Interviewer: The target is UPF0235 protein ACP_2305 from Acidobacterium capsulatum: MIPAGLVRETPTGAVLAVRVTPRASRSSFQGVLEKEGQTMLRVALHAPPIDGRANEELLDFLARQLDLPGSSLEIIRGLQSREKLVRMTGMSVKELESLLLPLLRRFLTAQA

The starting nanobody, numbered sequentially along its chain, is: QVQLQESGGGLVQPGGSLRLSCAASGRTLSDYAASWFRQAPGKEREFVAVASRGTGRTFYADSVQGRFTVSRDDAKNTVYLQMNSLKPEDTAVYYCAIHPRDAIEAEDFYWGQGTQVTVSS

Folding the sequences together gives this model.
């Protein structure tokens, strides 16, 4: 089951909370983080955190992993922060959770 | 000051068509996502369709998929909803809405006044 607070509903699409670790050897999911009541998906990125390169890599990585057009994803908050909100336009929370579950299963079941 | 004015609603027979328009003023539509919602009497407002800014990506509620088409004309600052094969259950007040990229809550959206669509024999 996807942890509460990782995704949230908006009128025009589900929003995913992420925490980015830049300058990694490759792009990958790193698990789920809970901090001060906020649940976030940990994502490692190869790009440096400067000049929007990490933001572009984040959106491209998520689009590939979720099999979505890159144009349907937007960083709606946190452009200059490691903690970001990403909207998947037109997608329900239920749909986003179903796409995320197989990608995150190993992190969620290990926490049982 | 943002204003959205819907038009094109009315009474139509089942199987008929209507085209709704939403003219925006006070903001340049090209900077916003544009969407349609509807509310039938006694029901909560529900999502109908959205057109993303700049990309042309559209998404539709299951109940209207294949029958409705959302489009935008940024040069005219206008959003459209083409409604075909209308059914009595499509009867509702239809609202246009736009929102900036960082909007999350419904209160962050700019809403129109609504236009009535009635599908009846």
């Amino acid at each position: 089951m996807i942890p509460a607070g990782l995704v949230r509903e908006t009128p025009t699409g589900a929003v995913l909370a992420v925490r980015v670790t830049p300058r990694a050897s490759r792009s990958s999911f790193q698990g789920v983080l809970e901090k001060e009541g906020q649940t976030m998906l940990r994502v490692a990125l190869h790009a440096p955190p400067i000049d929007g390169r990490a933001n572009e890599e984040l959106l491209d990585f998520l689009a590939r992993q979720l099999d979505l057009p890159g144009s349907s994803l937007e960083i709606i908050r946190g452009l200059q922060s490691r903690e970001k909100l990403v909207r998947m336009t037109g997608m329900s929370v239920k749909e986003l959770e179903s796409l995320l579950l197989p990608l995150l299963r190993r992190f969620l079941t290990a926490q049982a | 000051q943002v204003q959205l004015q819907e038009s094109g609603g009315g009474l139509v027979q089942p199987g008929g068509s209507l085209r709704l328009s939403c003219a925006a003023s006070g903001r340049t539509l090209s900077d916003y996502a544009a969407s349609w919602f509807r509310q039938a009497p006694g029901k909560e407002r529900e999502f109908v369709a959205v057109a993303s800014r700049g990309t042309g990506r559209t998404f539709y509620a299951d109940s209207v998929q294949g029958r409705f088409t959302v489009s935008r004309d940024d040069a005219k600052n206008t959003v459209y909803l083409q409604m075909n094969s209308l059914k009595p259950e499509d009867t509702a007040v239809y609202y246009c809405a736009i929102h900036p990229r960082d909007a999350i809550e419904a209160e962050d959206f700019y809403w129109g006044q609504g236009t009535q669509v009635t599908v009846s024999s």

How does it sit?

Designer: All structures and outcomes here are computed, not measured. The binder leans mainly on CDR3. Its Arg101 and Asp102 hydrogen-bond to the backbone of the target's Glu74–Arg77 strand, and Ile104 lies against target Arg8, Thr10, Ile76 and Arg77. Binder Phe109 and framework Phe37 meet the target's Pro11–Thr12 loop.

Interviewer: The first step mutates Val50 to Ser in CDR2, plus Arg101 to Ala and Ala106 to Val in CDR3. Val50 grazes target Thr89, Arg101 rests on Glu74 and Ile76, and Ala106 brushes Pro11.

Designer: The combination is predicted to be tolerated, without gain, so the starting design remains the parent. Ala101 gives up most of arginine's contacts, but Val106 settles on target Pro11 and binder Asp102 forms a salt bridge with target Arg77, perhaps compensating.

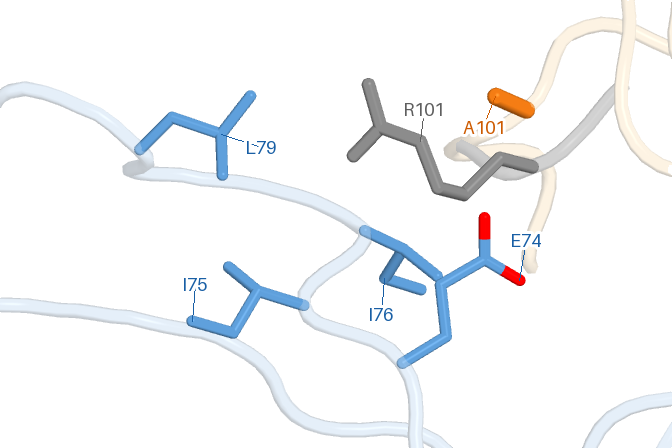
Arg101 to Ala near Glu74, Ile75 and Ile76, with the old side chain gray, the new orange and target residues blue. Dashes in these pictures mark polar contacts in a single prediction; only those that persist from model to model count as bonds in the text.

Interviewer: What about Ser35 to Thr in CDR1, with Phe109 to Ile? The serine skims target Thr12; the ring covers Pro11 and Thr12.

Designer: The predicted effect is negative, and the parent stays. No reliable pose emerges, so contacts cannot show which mutation is responsible.

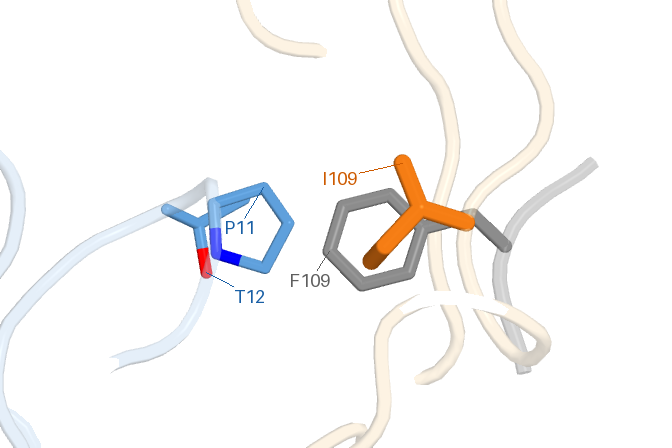
Phe109 to Ile beside target Pro11 and Thr12.

Interviewer: And Val50 to Thr with Ala103 to Gln? Val50 lightly meets target Thr89, while Ala103, in CDR3, bonds through its backbone to Arg87.

Designer: This is predicted to bind more weakly and is dropped. Its placement is uncertain; glutamine might crowd a close backbone approach, but neither mutation is isolated.

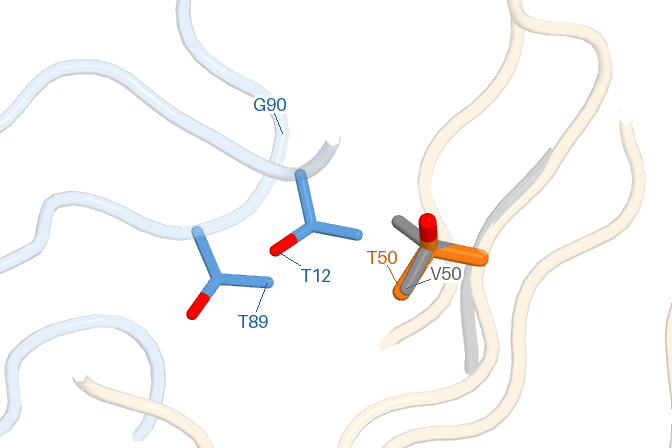
Val50 to Thr, overlaid on the parent's pose, near target Thr12, Thr89 and Gly90.

Interviewer: Next, in CDR2, come Ser52 to Lys and Phe59 to Arg. Ser52 has no lasting partner, and Phe59 just reaches target Gly90.

Designer: The modelled interaction gets stronger, making this the parent. Lys52 forms a salt bridge with target Glu74 and hydrogen-bonds to Thr89 and the Ser71 backbone. Arg59 lies against target Ser72 and Thr89. Together they probably give CDR2 an anchor it lacked.

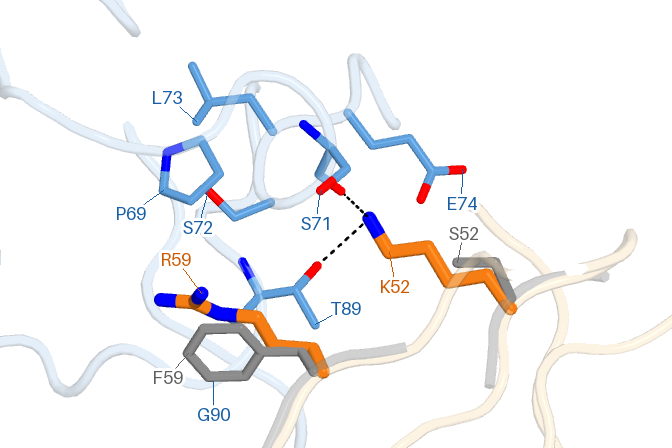
Ser52 to Lys and Phe59 to Arg near target Ser71, Glu74 and Thr89, with the old binder overlaid on the new pose.

Interviewer: How does Ser35 to Phe fare alone, given serine's faint contact with target Thr12?

Designer: It is predicted to be severely damaging, so the parent stands. There is no dependable pose; a bulky ring may simply not fit beneath the binding loops.

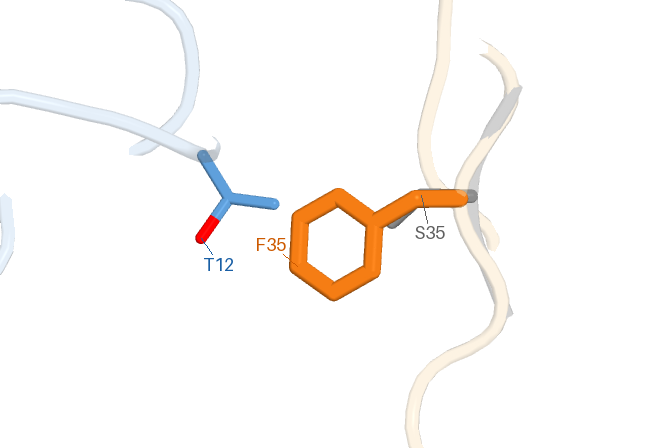
Ser35 to Phe, overlaid on the parent's pose, beside target Thr12.

Interviewer: Take Arg59 to Ser with Arg101 to Lys. Arg59 touches target Ser72 and Thr89; Arg101 contacts Glu74, Ile76 and Arg87.

Designer: That is expected to reduce affinity, and neither is kept. The pose is unresolved, though both shorten side chains that reach the target.

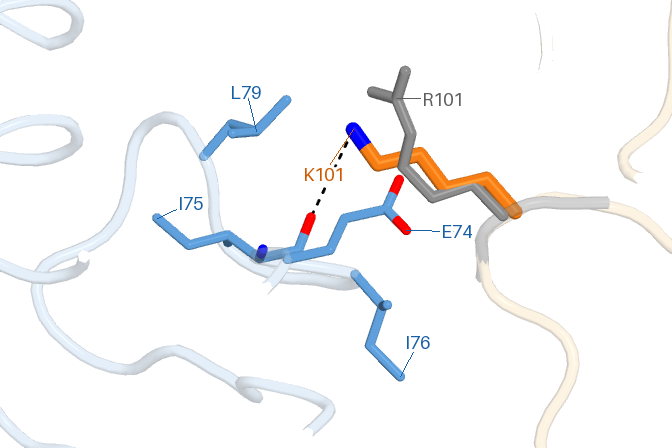
Arg101 to Lys beside target Glu74, Ile75 and Ile76.

Interviewer: What of Lys52 to Arg with Phe109 to Tyr? The lysine engages target Ser71, Glu74 and Thr89, and the ring sits on Pro11 and Thr12.

Designer: The pair is predicted to be advantageous and carries forward. Arg52 keeps the salt bridge and bonds to the backbone of target Ser71 and Leu73. Tyr109 preserves the ring's contacts and adds a hydrogen bond to target Thr12. Either added bond could contribute.

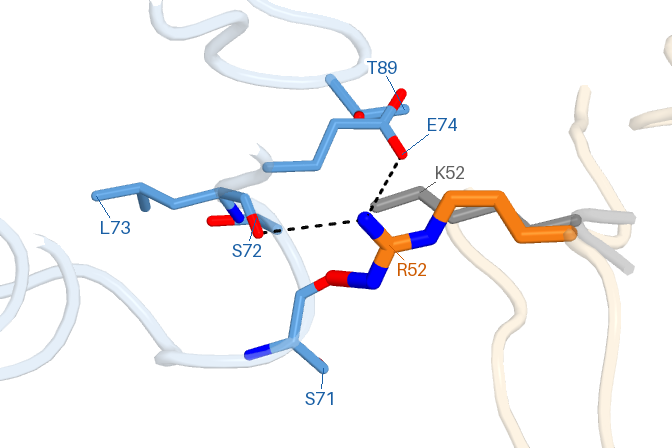
Lys52 to Arg among target Ser71, Leu73, Glu74 and Thr89.

Interviewer: Then Arg101 to Ala with Tyr109 to Val? Arg101 lies on target Glu74 and Ile76, Tyr109 on Pro11 and Thr12.

Designer: The modelled interaction gets much weaker, with no trustworthy pose, and the parent holds. Ala101 is tolerated in the first step's combination, so suspicion leans toward losing the ring.

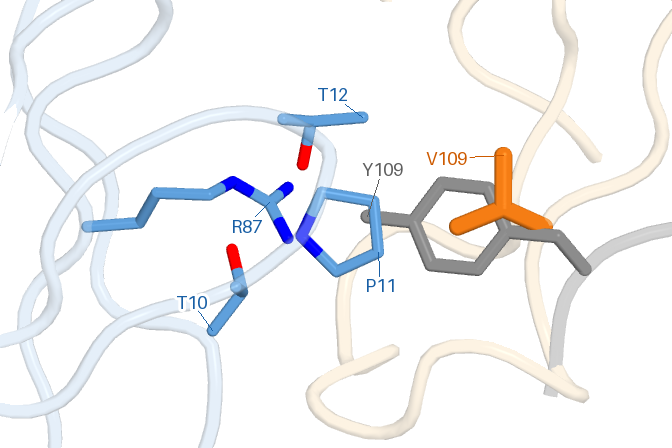
Tyr109 to Val near target Thr10, Pro11 and Thr12.

Interviewer: Now Arg59 to Phe alone, restoring the original residue where arginine contacts target Ser72 and Thr89.

Designer: This is predicted to bind more tightly and becomes the parent. The ring spreads across target Pro69, Ser71, Ser72 and Thr89, and binder Phe47 also meets Thr89. A flat face seems to suit these small residues, suggesting the earlier CDR2 gain owes more to position 52.

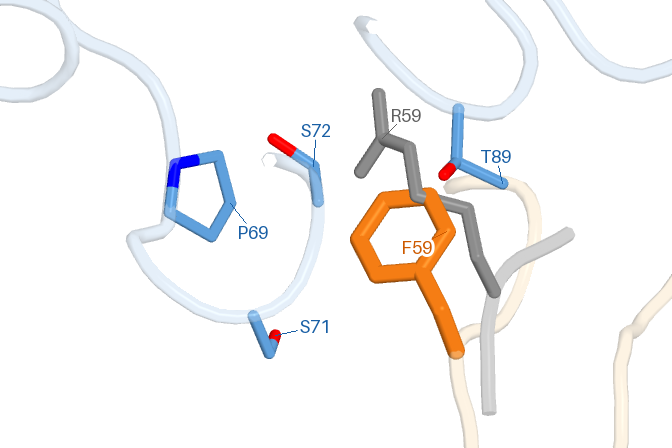
Arg59 to Phe against target Pro69, Ser71, Ser72 and Thr89.

Interviewer: Consider Arg101 to Lys with Tyr109 to Trp. Arg101 bonds to the backbone of target Ile75 and Ile76; Tyr109 bonds to Thr10, Thr12 and Arg87.

Designer: The predicted effect is strongly negative, and both are discarded. No pose is convincing. Tryptophan is larger and lacks tyrosine's hydroxyl, but lysine may share the blame.

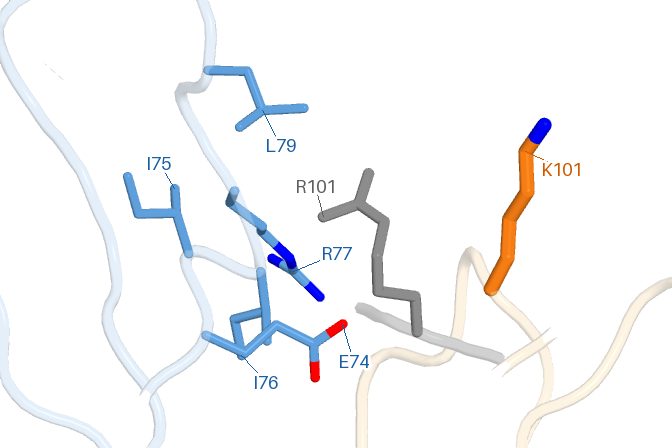
Arg101 to Lys, overlaid on the parent's pose, along target Glu74 to Arg77.

Interviewer: And Arg52 to Leu with Phe59 to Val? The arginine pairs with target Glu74, while the ring spans Pro69, Ser71, Ser72 and Thr89.

Designer: Weaker binding is predicted, leaving the parent unchanged. Leu52 only skims the target, and Val59 retains just Ser72 and Thr89. Lost charge pairing and reduced coverage are both plausible causes.

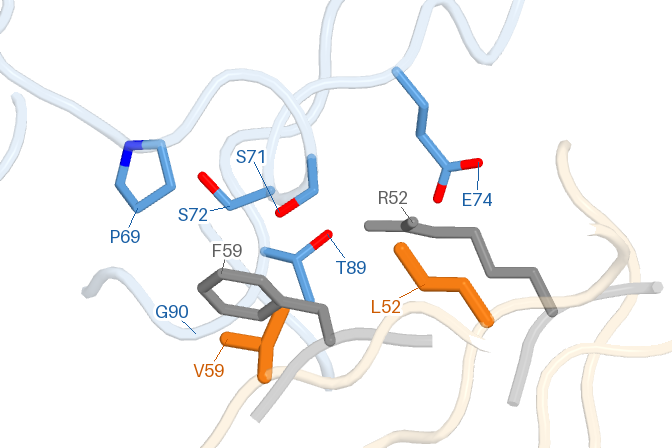
Arg52 to Leu and Phe59 to Val near target Ser71, Glu74 and Thr89.

Interviewer: What happens with Glu105 to Gly, in CDR3? By now the glutamate hardly reaches target Arg8.

Designer: It is predicted to be tolerated, with no real change, and the parent stays. Gly105 has no stable contact, so the glutamate appears dispensable here.

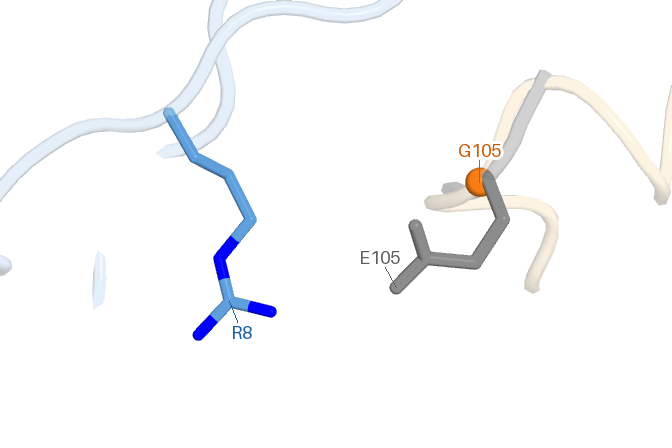
Glu105 to Gly near target Arg8.

Interviewer: Suppose Glu105 to Gly joins Ala103 to Gly and, in CDR2, Arg57 to Asp. Glu105 brushes target Arg8, Ala103 bonds to Arg87, and Arg57 forms a salt bridge with Glu74.

Designer: These are expected to enhance affinity, and all carry forward. Gly103 keeps the backbone bond, Asp57 and Gly105 have no steady partners, and binder Arg101 now pairs with target Glu74. The contacts don't clearly explain the gain; glycines might let CDR3 settle more comfortably.

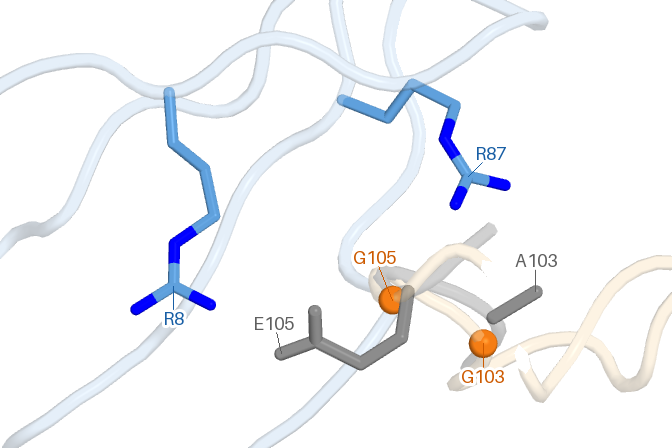
Ala103 to Gly and Glu105 to Gly near target Arg87 and Arg8.

Interviewer: How about His99 to Pro, Gly103 to Tyr and Tyr109 to Asn, all in CDR3? They contact target Thr12, Arg87 and the Thr10–Thr12 stretch, respectively.

Designer: The set is predicted to be very damaging and is rejected. Without a credible pose, loop distortion, crowding and loss of the ring all remain possible.

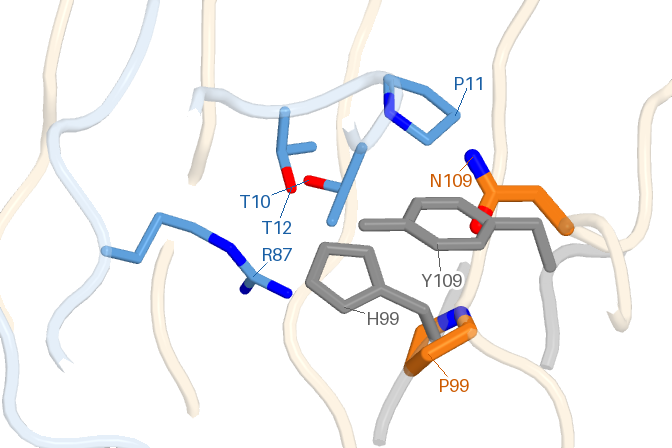
Tyr109 to Asn and His99 to Pro, overlaid on the parent's pose, near target Thr10, Pro11 and Thr12.

Interviewer: Next are Arg52 to Phe, Phe59 to Leu and Ile104 to Val. Arg52 holds target Glu74, Phe59 covers Ser71, Ser72 and Thr89, and Ile104 meets Arg8, Thr10 and Arg77.

Designer: Far weaker binding is predicted, so the parent remains. No firm pose appears. Phenylalanine cannot supply arginine's salt bridge, though the other mutations may also matter.

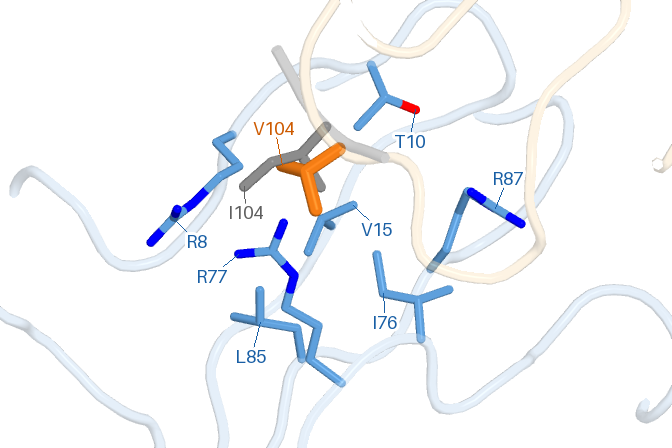
Ile104 to Val among target Arg8, Thr10, Ile76 and Arg77.

Interviewer: And from those same contacts, Arg52 to Leu, Phe59 to Thr and Ile104 to Leu?

Designer: The modelled interaction weakens sharply, and none is retained. Leu52 scarcely reaches the target, Thr59 keeps only Thr89, and Leu104 trades Thr10 for Leu85. A loosened CDR2 anchor probably contributes.

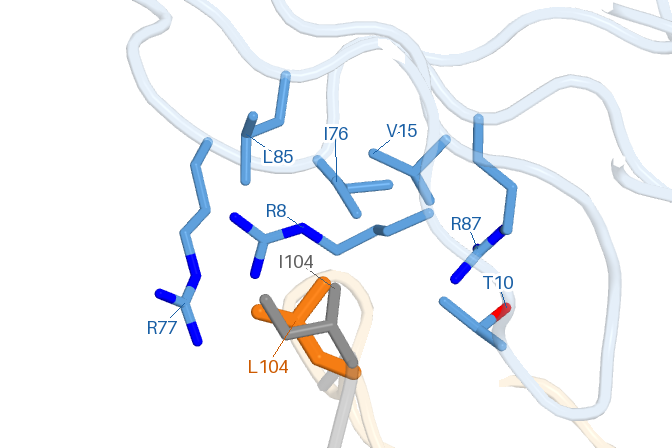
Ile104 to Leu among target Arg8, Thr10, Arg77 and Leu85.

Interviewer: Which design is best overall?

Designer: The one carrying Arg52, Asp57, Gly103, Gly105 and Tyr109, with Phe59 restored. It has a confidently modelled interface and is predicted to bind far more tightly than the start: QVQLQESGGGLVQPGGSLRLSCAASGRTLSDYAASWFRQAPGKEREFVAVARRGTGDTFYADSVQGRFTVSRDDAKNTVYLQMNSLKPEDTAVYYCAIHPRDGIGAEDYYWGQGTQVTVSS

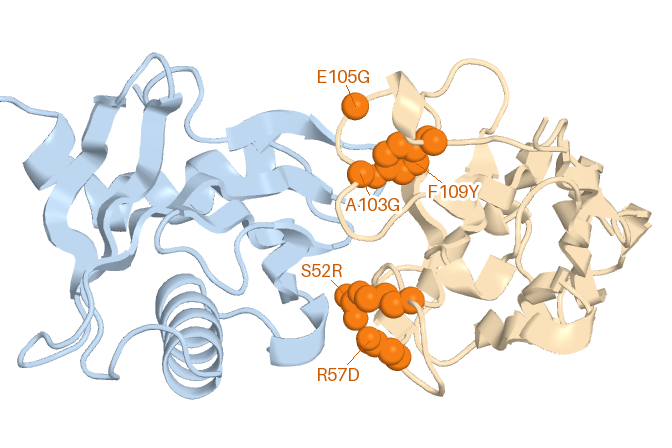
The final complex, with the target pale blue, the binder pale orange and side chains differing from the start as orange spheres.

Interviewer: What does this target want from a binder?

Designer: The predictions favor a long, positive side chain at binder position 52 for target Glu74, phenylalanine at 59 over Ser71, Ser72 and Thr89, and tyrosine at 109 against Thr10, Pro11 and Thr12. Between them, binder Arg101, Asp102 and a small residue at 103 hydrogen-bond to the target's strands, with Ile104 nestled alongside. The predictions disfavor bulk at 35 and, on evidence from combined mutations only, hydrophobic residues at 52, large ones at 103, and giving up the rings at 59 or 109.